Side-chain swaps in a minibinder against a gammaproteobacterial thioredoxin family protein

This site asks a binder to satisfy two kinds of chemistry at once. Methionine and tryptophan side chains, which favor nonpolar cover, lie among charged groups that need either water or a polar partner. The target is a thioredoxin family protein from Gammaproteobacteria, possibly a single domain of it, and the binder is a helical miniprotein of 91 residues. All structures and outcomes here come from computation, not from experiment.

Target sequence: MSACNTGIDPALPVLEVRLVGRGEDAMRMEKRLSCAGRALGVNIKIDWKMERQDAPRVYVDDKLVIDRLLETTEIERMLKPWLGAARMSKSG

Starting binder sequence: SSLAEEALALIKQYPTPGGQLEAAFAFLKRVPEEERKEAFKGLAEAFKAIGNKELADVFKEKNKKKLRDLLKKHPSLEKAAERFLDIVLPD

A model of the two together, with the target as the first chain:
């Protein structure tokens, strides 16, 4: 999917990620993370810190998972092993 | 890019003032703490660039009371934005 405009589905678990980065590549990564979450069946909750970096970095449970801007499908592949960190939220 | 350009790029993604306001508060939380005064200025310039003088003036003034009063006009945002307001203007 090249464009992804969907909201949060409260029936899906939440995978919390931290995005560290700034500028155009970080903005693209933020959007691609949301799209990848939809493909993986989770809601991605992004804690974004706009700090200068040479490339956008994504952490799950404080571990570095992605260290550069990736296409959405590659982000899906990189996040898939981390789906066990997703937590169910209560309805509403 | 300047903070004004970064702010504009983010708020332009949303077609409604409510979405733009949510993006503005998220932007203030995301920037490093030492940049927050300039981030308010950047948001004021960004809202001016998209033609929303009311919001531009609110962010230019950095007035917590006016920002809180603005949030009352957007009750769907009030809970999330109150958390951000306490973080970006702690007192």
């Amino acid at each position: 999917m090249s464009a992804c405009n969907t909201g949060i589905d409260p029936a899906l678990p939440v995978l919390e990620v931290r995005l560290v980065g700034r500028g155009e590549d970080a903005m693209r990564m933020e959007k691609r993370l949301s799209c990848a979450g939809r493909a993986l069946g989770v809601n991605i909750k992004i804690d974004w810190k706009m700090e200068r970096q040479d490339a956008p970095r994504v952490y799950v449970d404080d571990k570095l998972v992605i260290d550069r801007l990736l296409e959405t499908t590659e982000i899906e592949r990189m996040l898939k092993p981390w789906l066990g960190a997703a937590r169910m939220s209560k309805s509403g | 890019s300047s903070l004004a350009e970064e702010a504009l790029a983010l708020i332009k993604q949303y077609p409604t003032p409510g979405g733009q306001l949510e993006a503005a508060f998220a932007f203030l939380k995301r920037v490093p703490e030492e940049e927050r005064k300039e981030a308010f200025k950047g948001l004021a310039e960004a809202f001016k660039a998209i033609g929303n003088k009311e919001l531009a003036d609110v962010f230019k003034e950095k007035n917590k009371k006016k920002l809180r009063d603005l949030l009352k006009k957007h009750p769907s945002l009030e809970k999330a934005a109150e958390r951000f307001l306490d973080i970006v203007l702690p007192d």

The binder approaches the target with three helices and a connecting loop. It faces target Met27 on a helix, Trp48 on a strand, and Arg22 and Met50 in loops. Each round makes one swap in the parent sequence, meaning the highest-ranked design so far, and is judged against it.

The first round, Arg30Glu in the binder's second helix, ranks far lower. Arg30 lies against target Trp48 and Met50 and shares a backbone-to-backbone hydrogen bond with Met50. With glutamate, no reliable complex is predicted. Glutamate has the same backbone groups, so the likely cause is its shorter, negative side chain, a poorer cover for an aromatic ring.

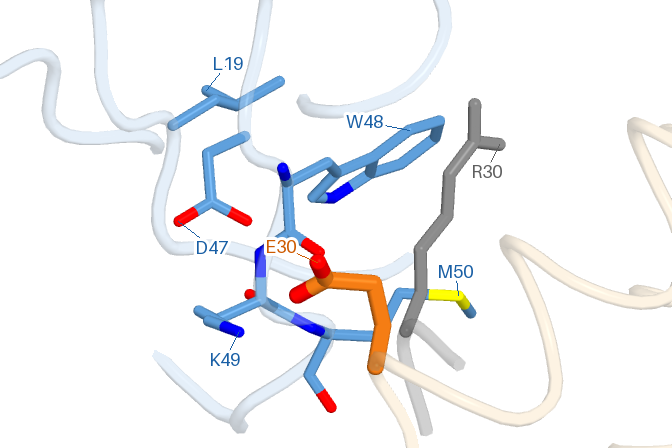
Arg30Glu overlaid on the parent pose near target Trp48 and Met50, with the old side chain gray, the new one orange and target residues blue. Dashes in these pictures mark polar contacts in a single prediction; a bond that most other predictions lack is treated as absent in the text.

Val31Asn, in the binder loop after that helix, comes out far behind in the prediction. Valine gives target Met50 a small nonpolar neighbor, whereas the asparagine variant has no dependable placement. A polar amide is plausibly a poor substitute beside methionine.

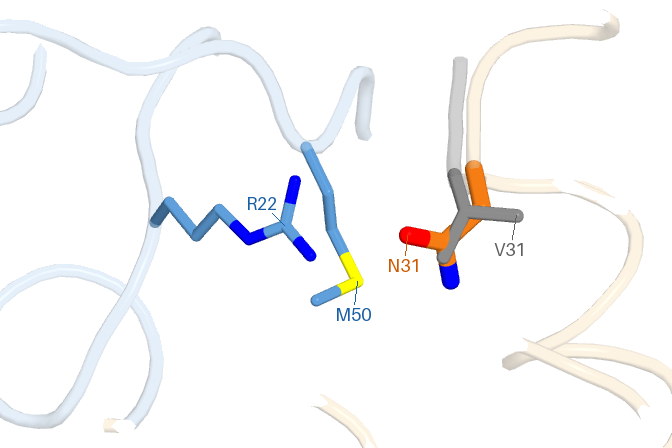
Val31Asn overlaid on the parent pose near target Arg22 and Met50.

In the binder's first helix, Leu10Arg is predicted to be harmful. Leucine packs against target Met27 and Trp48, and replacing it leaves the docking uncertain. Arginine would bring a charge into this nonpolar patch, probably at the cost of shedding water.

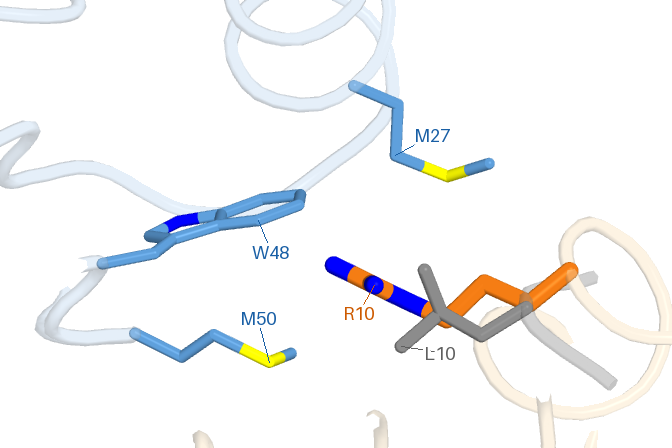
Leu10Arg with target Met27, Trp48 and Met50.

Glu6Ala, a turn earlier on the same helix, makes the binder much less likely to bind, by the model. Glu6 rests against target Arg22 and forms a salt bridge with it. Alanine has neither the reach nor the charge to do this, and the model finds no convincing arrangement.

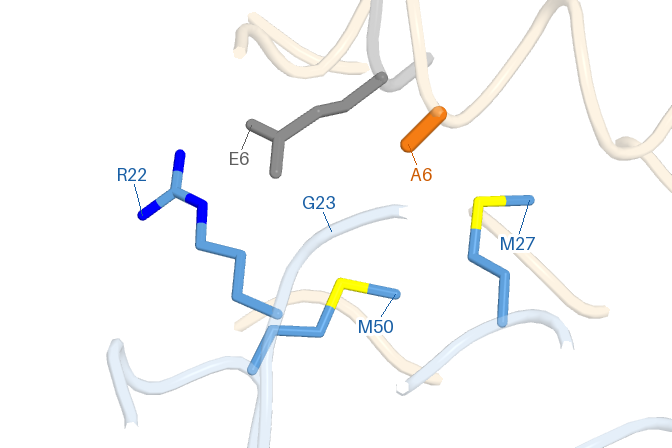
Glu6Ala with target Arg22, Gly23, Met27 and Met50.

Reversing a charge in the binder's third helix, Glu35Lys ranks far lower. Glu35 also pairs with target Arg22, so lysine would turn an attraction into a repulsion. That may be why the complex becomes ill defined.

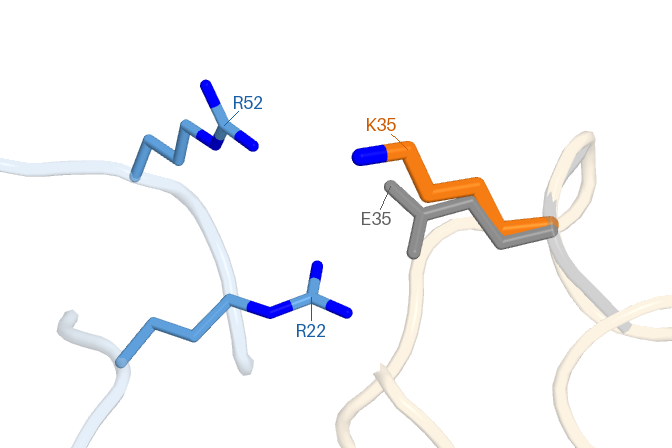
Glu35Lys overlaid on the parent pose near target Arg22 and Arg52.

Pro32Glu, in the binder loop, comes out behind. The proline ring sits against target Met50, while the glutamate variant cannot be placed with confidence. The swap gives up both a nonpolar surface and a restraint on the backbone, and either could matter.

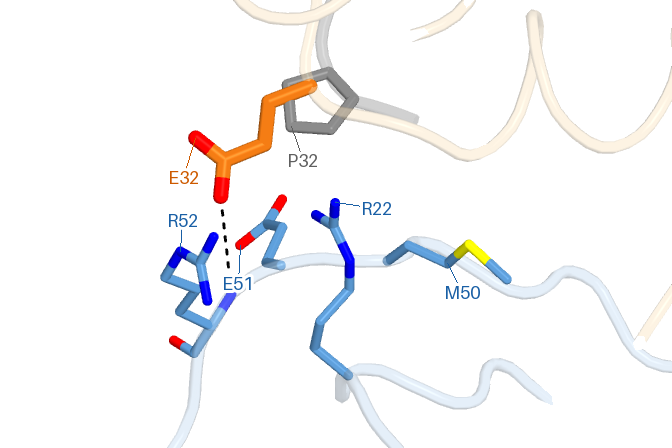
Pro32Glu with target Arg22, Met50, Glu51 and Arg52.

Pro32Asn is predicted to be very harmful. The parent's packing on target Met50 again gives way to an uncertain complex. Since asparagine is neutral, the loss of proline explains the two results better than added charge does.

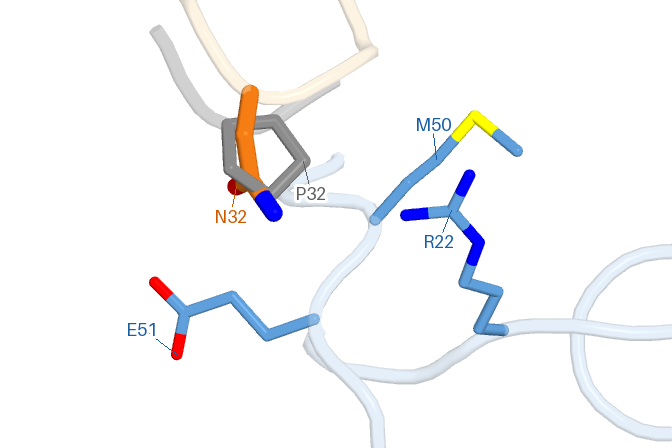
Pro32Asn with target Arg22, Met50 and Glu51.

Leu10Lys ranks lower, and like the arginine variant it has no trustworthy pose. The shared result suggests that a long chain with a positive tip cannot replace leucine's branched hydrocarbon against target Met27 and Trp48.

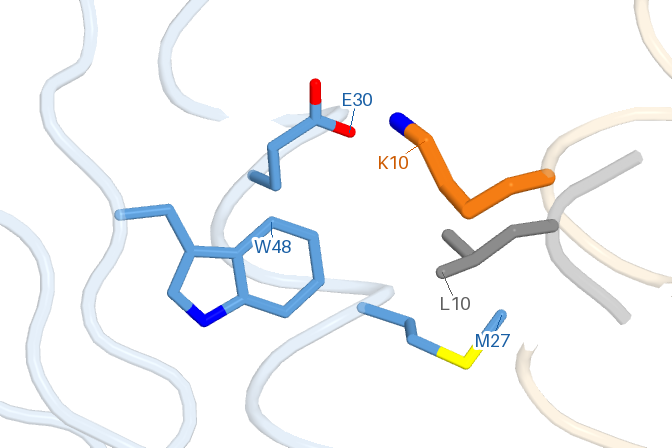
Leu10Lys with target Met27, Glu30 and Trp48.

With Val31Arg, the design falls far behind in the prediction. Valine's contact with target Met50 is replaced by no well-defined interface. Arginine is bulky and would put positive charge near target Arg22, either of which could disturb the loop's fit.

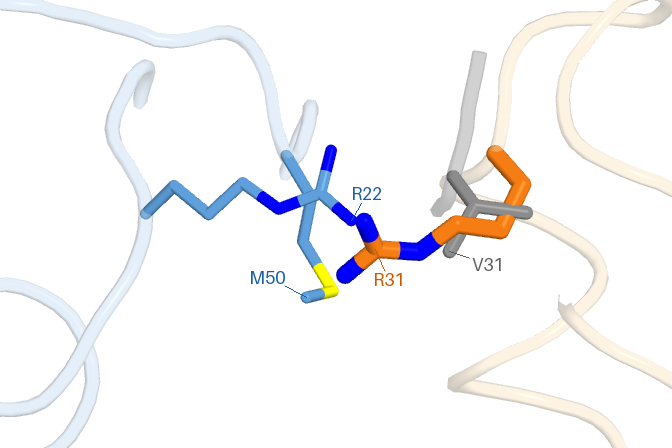
Val31Arg overlaid on the parent pose near target Arg22 and Met50.

Glu35Gly is much less likely to bind, by the model, which cannot settle on a complex. Glycine removes the salt bridge to target Arg22 without adding a positive charge, so repulsion is not needed for a large loss here. It may also loosen the helix.

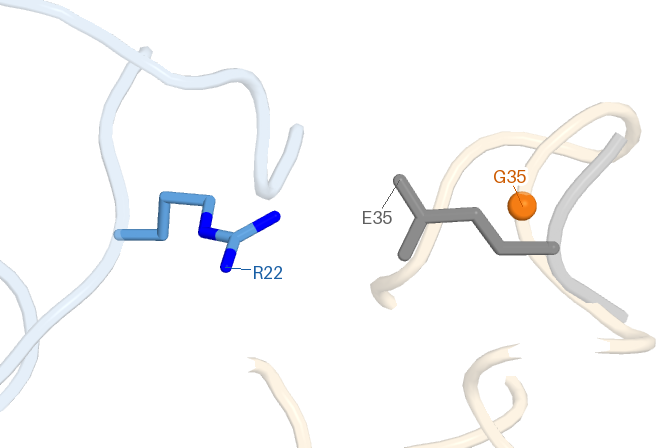
Glu35Gly with target Arg22.

Phe27Ile, in the binder's second helix, ranks higher and becomes the parent sequence. Phenylalanine packs against target Met50, whereas isoleucine only grazes it. Elsewhere, binder Glu6 now touches target Gly23, and it also hydrogen-bonds to that residue's backbone. The smaller side chain may let the first helix seat better, although the contacts do not establish this.

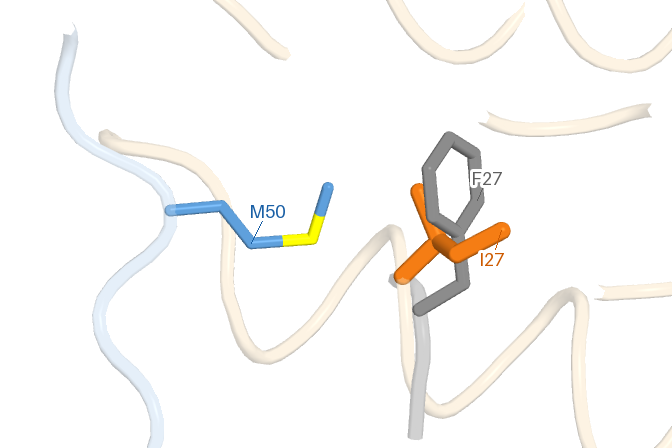
Phe27Ile with target Met50.

Glu6Gln comes out behind the new parent. Glutamine keeps the contact with target Arg22 and the hydrogen bond to Gly23, and trades packing on Gly23 for packing on Met27 and Met50, but it cannot form the salt bridge. Binder Ile27 closes on target Met50, while binder Leu10 leaves Trp48. Because the two side chains are so alike in shape, the missing charge is the likeliest cause.

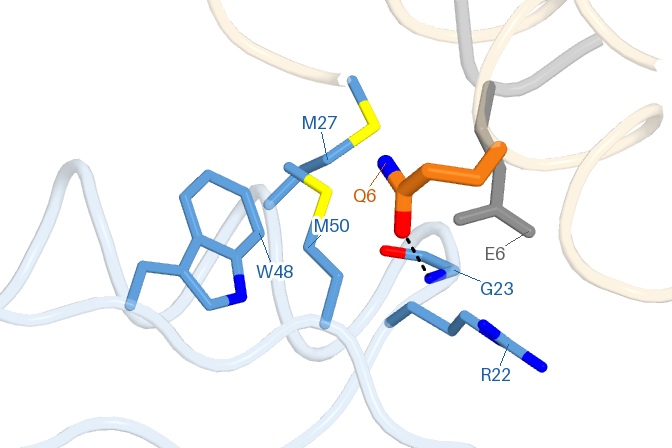
Glu6Gln with target Arg22, Gly23, Met27, Trp48 and Met50.

Glu35Ile ranks far lower. In this parent, the glutamate bridges target Arg22 and Arg52. Isoleucine offers a nonpolar surface to these charged groups, which presumably accounts for the lack of a credible docking.

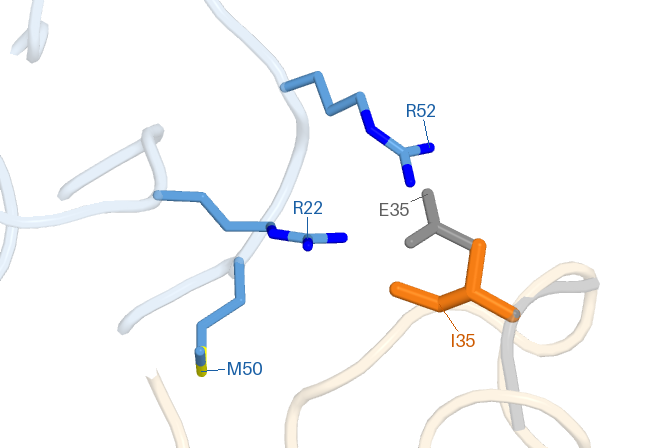
Glu35Ile overlaid on the parent pose near target Arg22, Met50 and Arg52.

The prediction puts Glu6Ile far behind. Isoleucine still leans on target Arg22, but the salt bridge is gone, as are the packing and hydrogen bond with Gly23. Binder Ile27 gains contact with target Met50 without making up the loss. Together with the alanine and glutamine variants, this suggests that charge matters here and that hydrogen bonding alone recovers only part of the benefit.

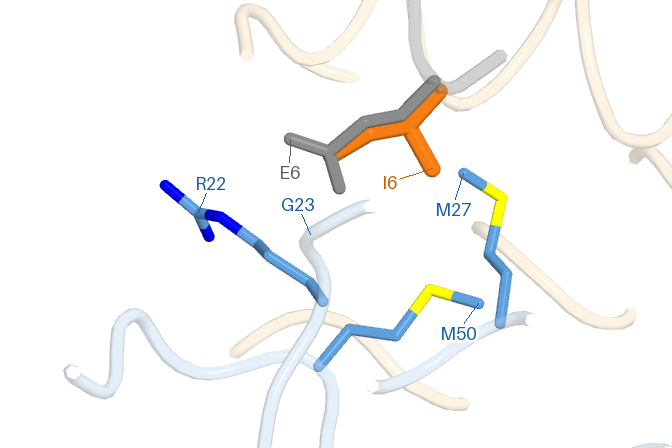
Glu6Ile with target Arg22, Gly23, Met27 and Met50.

Glu35Phe is predicted to be strongly harmful and yields no secure placement. An aromatic ring can in principle stack on arginine, but here it apparently cannot stand in for the salt bridges to target Arg22 and Arg52.

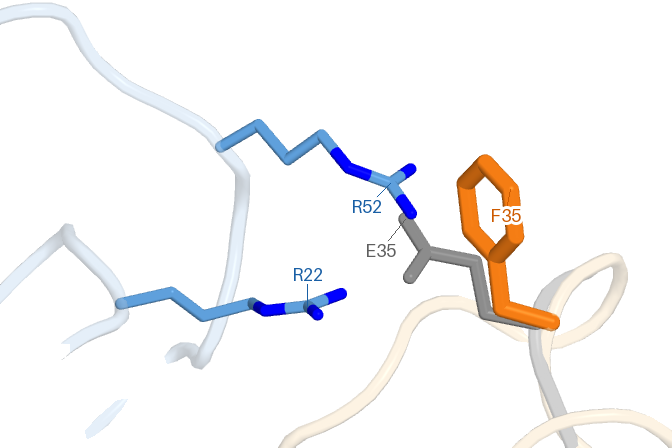
Glu35Phe overlaid on the parent pose near target Arg22 and Arg52.

Val31Ile is less likely to bind, by the model. The extra carbon preserves the contact with target Met50 and reaches Arg22, but binder Glu6 loses its hydrogen bond to the target Gly23 backbone. Even a slightly larger nonpolar group may crowd this spot, which fits the arginine result too.

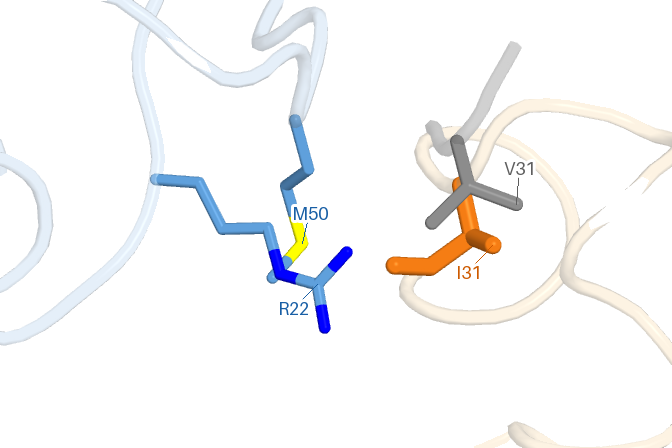
Val31Ile with target Arg22 and Met50.

Gln13Arg, on the binder's first helix, comes out ahead and is carried forward with Ile27. Glutamine merely brushes target Lys31. Arginine packs along that lysine and forms a salt bridge with target Glu30, while binder Glu6 gains contact with target Met27. The added reach and the ion pair probably outweigh the nearness of the lysine's positive charge.

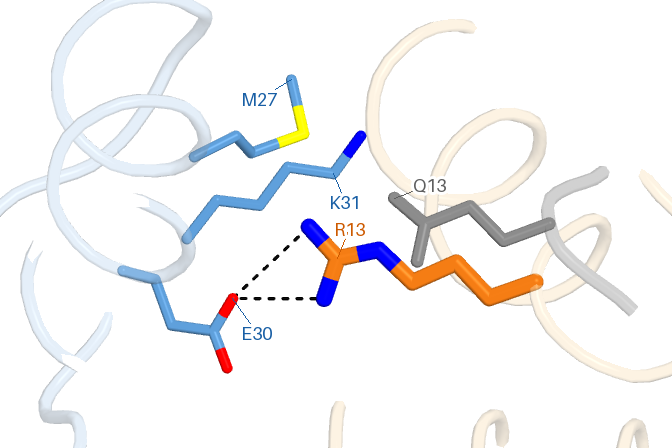
Gln13Arg with target Met27, Glu30 and Lys31.

Glu35Asp ranks higher and joins Ile27 and Arg13 in the parent sequence. The shorter aspartate gives up the salt bridge and scarcely reaches target Arg22. The backbone of binder Ser1 now hydrogen-bonds to that arginine, and binder Val31 leaves target Met50. These contacts do not clearly explain the gain. Since lysine, glycine, isoleucine and phenylalanine all rank far below their parents, negative charge at this position may count for more than a direct bridge.

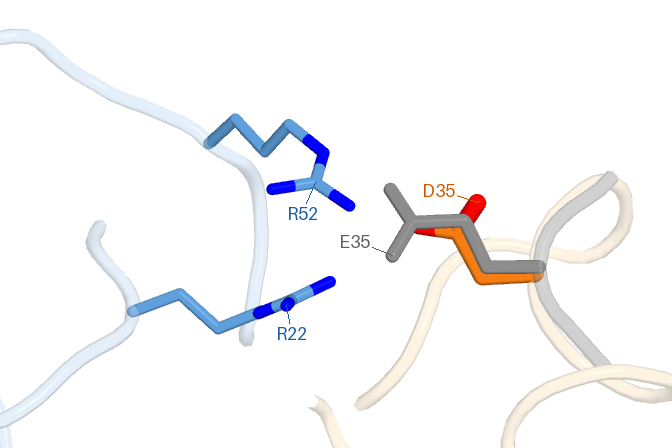
Glu35Asp with target Arg22 and Arg52.

Ser1Asn, at the binder's amino terminus, is predicted to be harmful. Asparagine keeps the backbone hydrogen bond to target Arg22, touches Gly23 and hydrogen-bonds to the backbone of Glu24. However, binder Arg13 loses a hydrogen bond to the target Met27 backbone, while also moving away from the charge of Lys31. The new contacts may shift the first helix at the expense of its other end, and serine is retained.

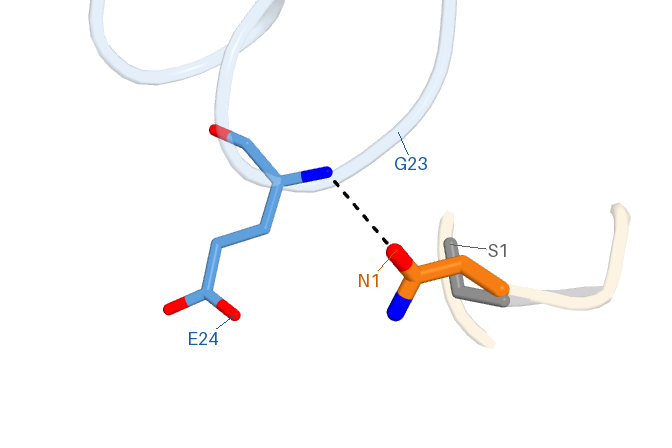
Ser1Asn with target Gly23 and Glu24.

The best design overall carries Gln13Arg, Phe27Ile and Glu35Asp. It ranks far above the starting binder, and its interface is predicted with confidence.

Final binder sequence: SSLAEEALALIKRYPTPGGQLEAAFAILKRVPEEDRKEAFKGLAEAFKAIGNKELADVFKEKNKKKLRDLLKKHPSLEKAAERFLDIVLPD

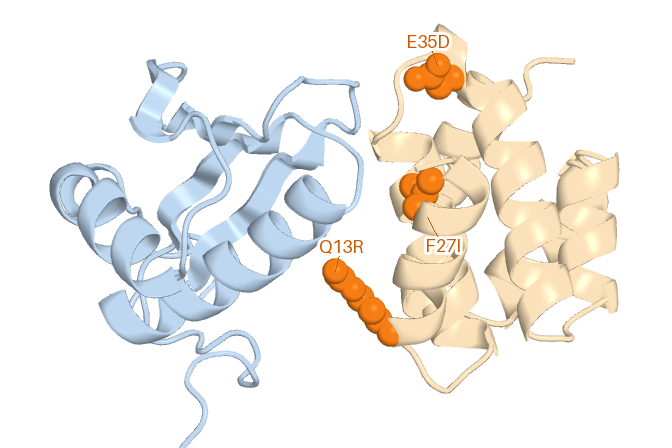
The final complex, with the target pale blue, the binder pale orange and the side chains that differ from the start as orange spheres.

The predictions favor a binder that covers the target's nonpolar patch and matches the charges around it. The first helix carries much of the interface. Binder Glu6 pairs with target Arg22 and hydrogen-bonds to the Gly23 backbone, with Ser1 and Leu3 also meeting that arginine. Binder Ala9 and Leu10 cover target Met27, with Leu10 extending to Trp48, and the long, positive Arg13 reaches target Glu30. Binder Arg30 lies over target Trp48 and Met50 and bonds to the Met50 backbone. Beyond it, binder Pro32 ends up against target Glu51, and binder Glu38 pairs with target Arg52.

Among the side chains tried in the binder, the model prefers isoleucine to phenylalanine at 27, a compact valine at 31, proline at 32 and an acid at 35, best of all aspartate. It disfavors removing the negative charge at 6 or 35, placing a positive charge at 10, reversing the charge at 30, and making the loop at 31 and 32 bulkier or more polar. Added contacts are an unreliable guide, since those at binder positions 1 and 31 come with lost hydrogen bonds elsewhere and a lower predicted rank.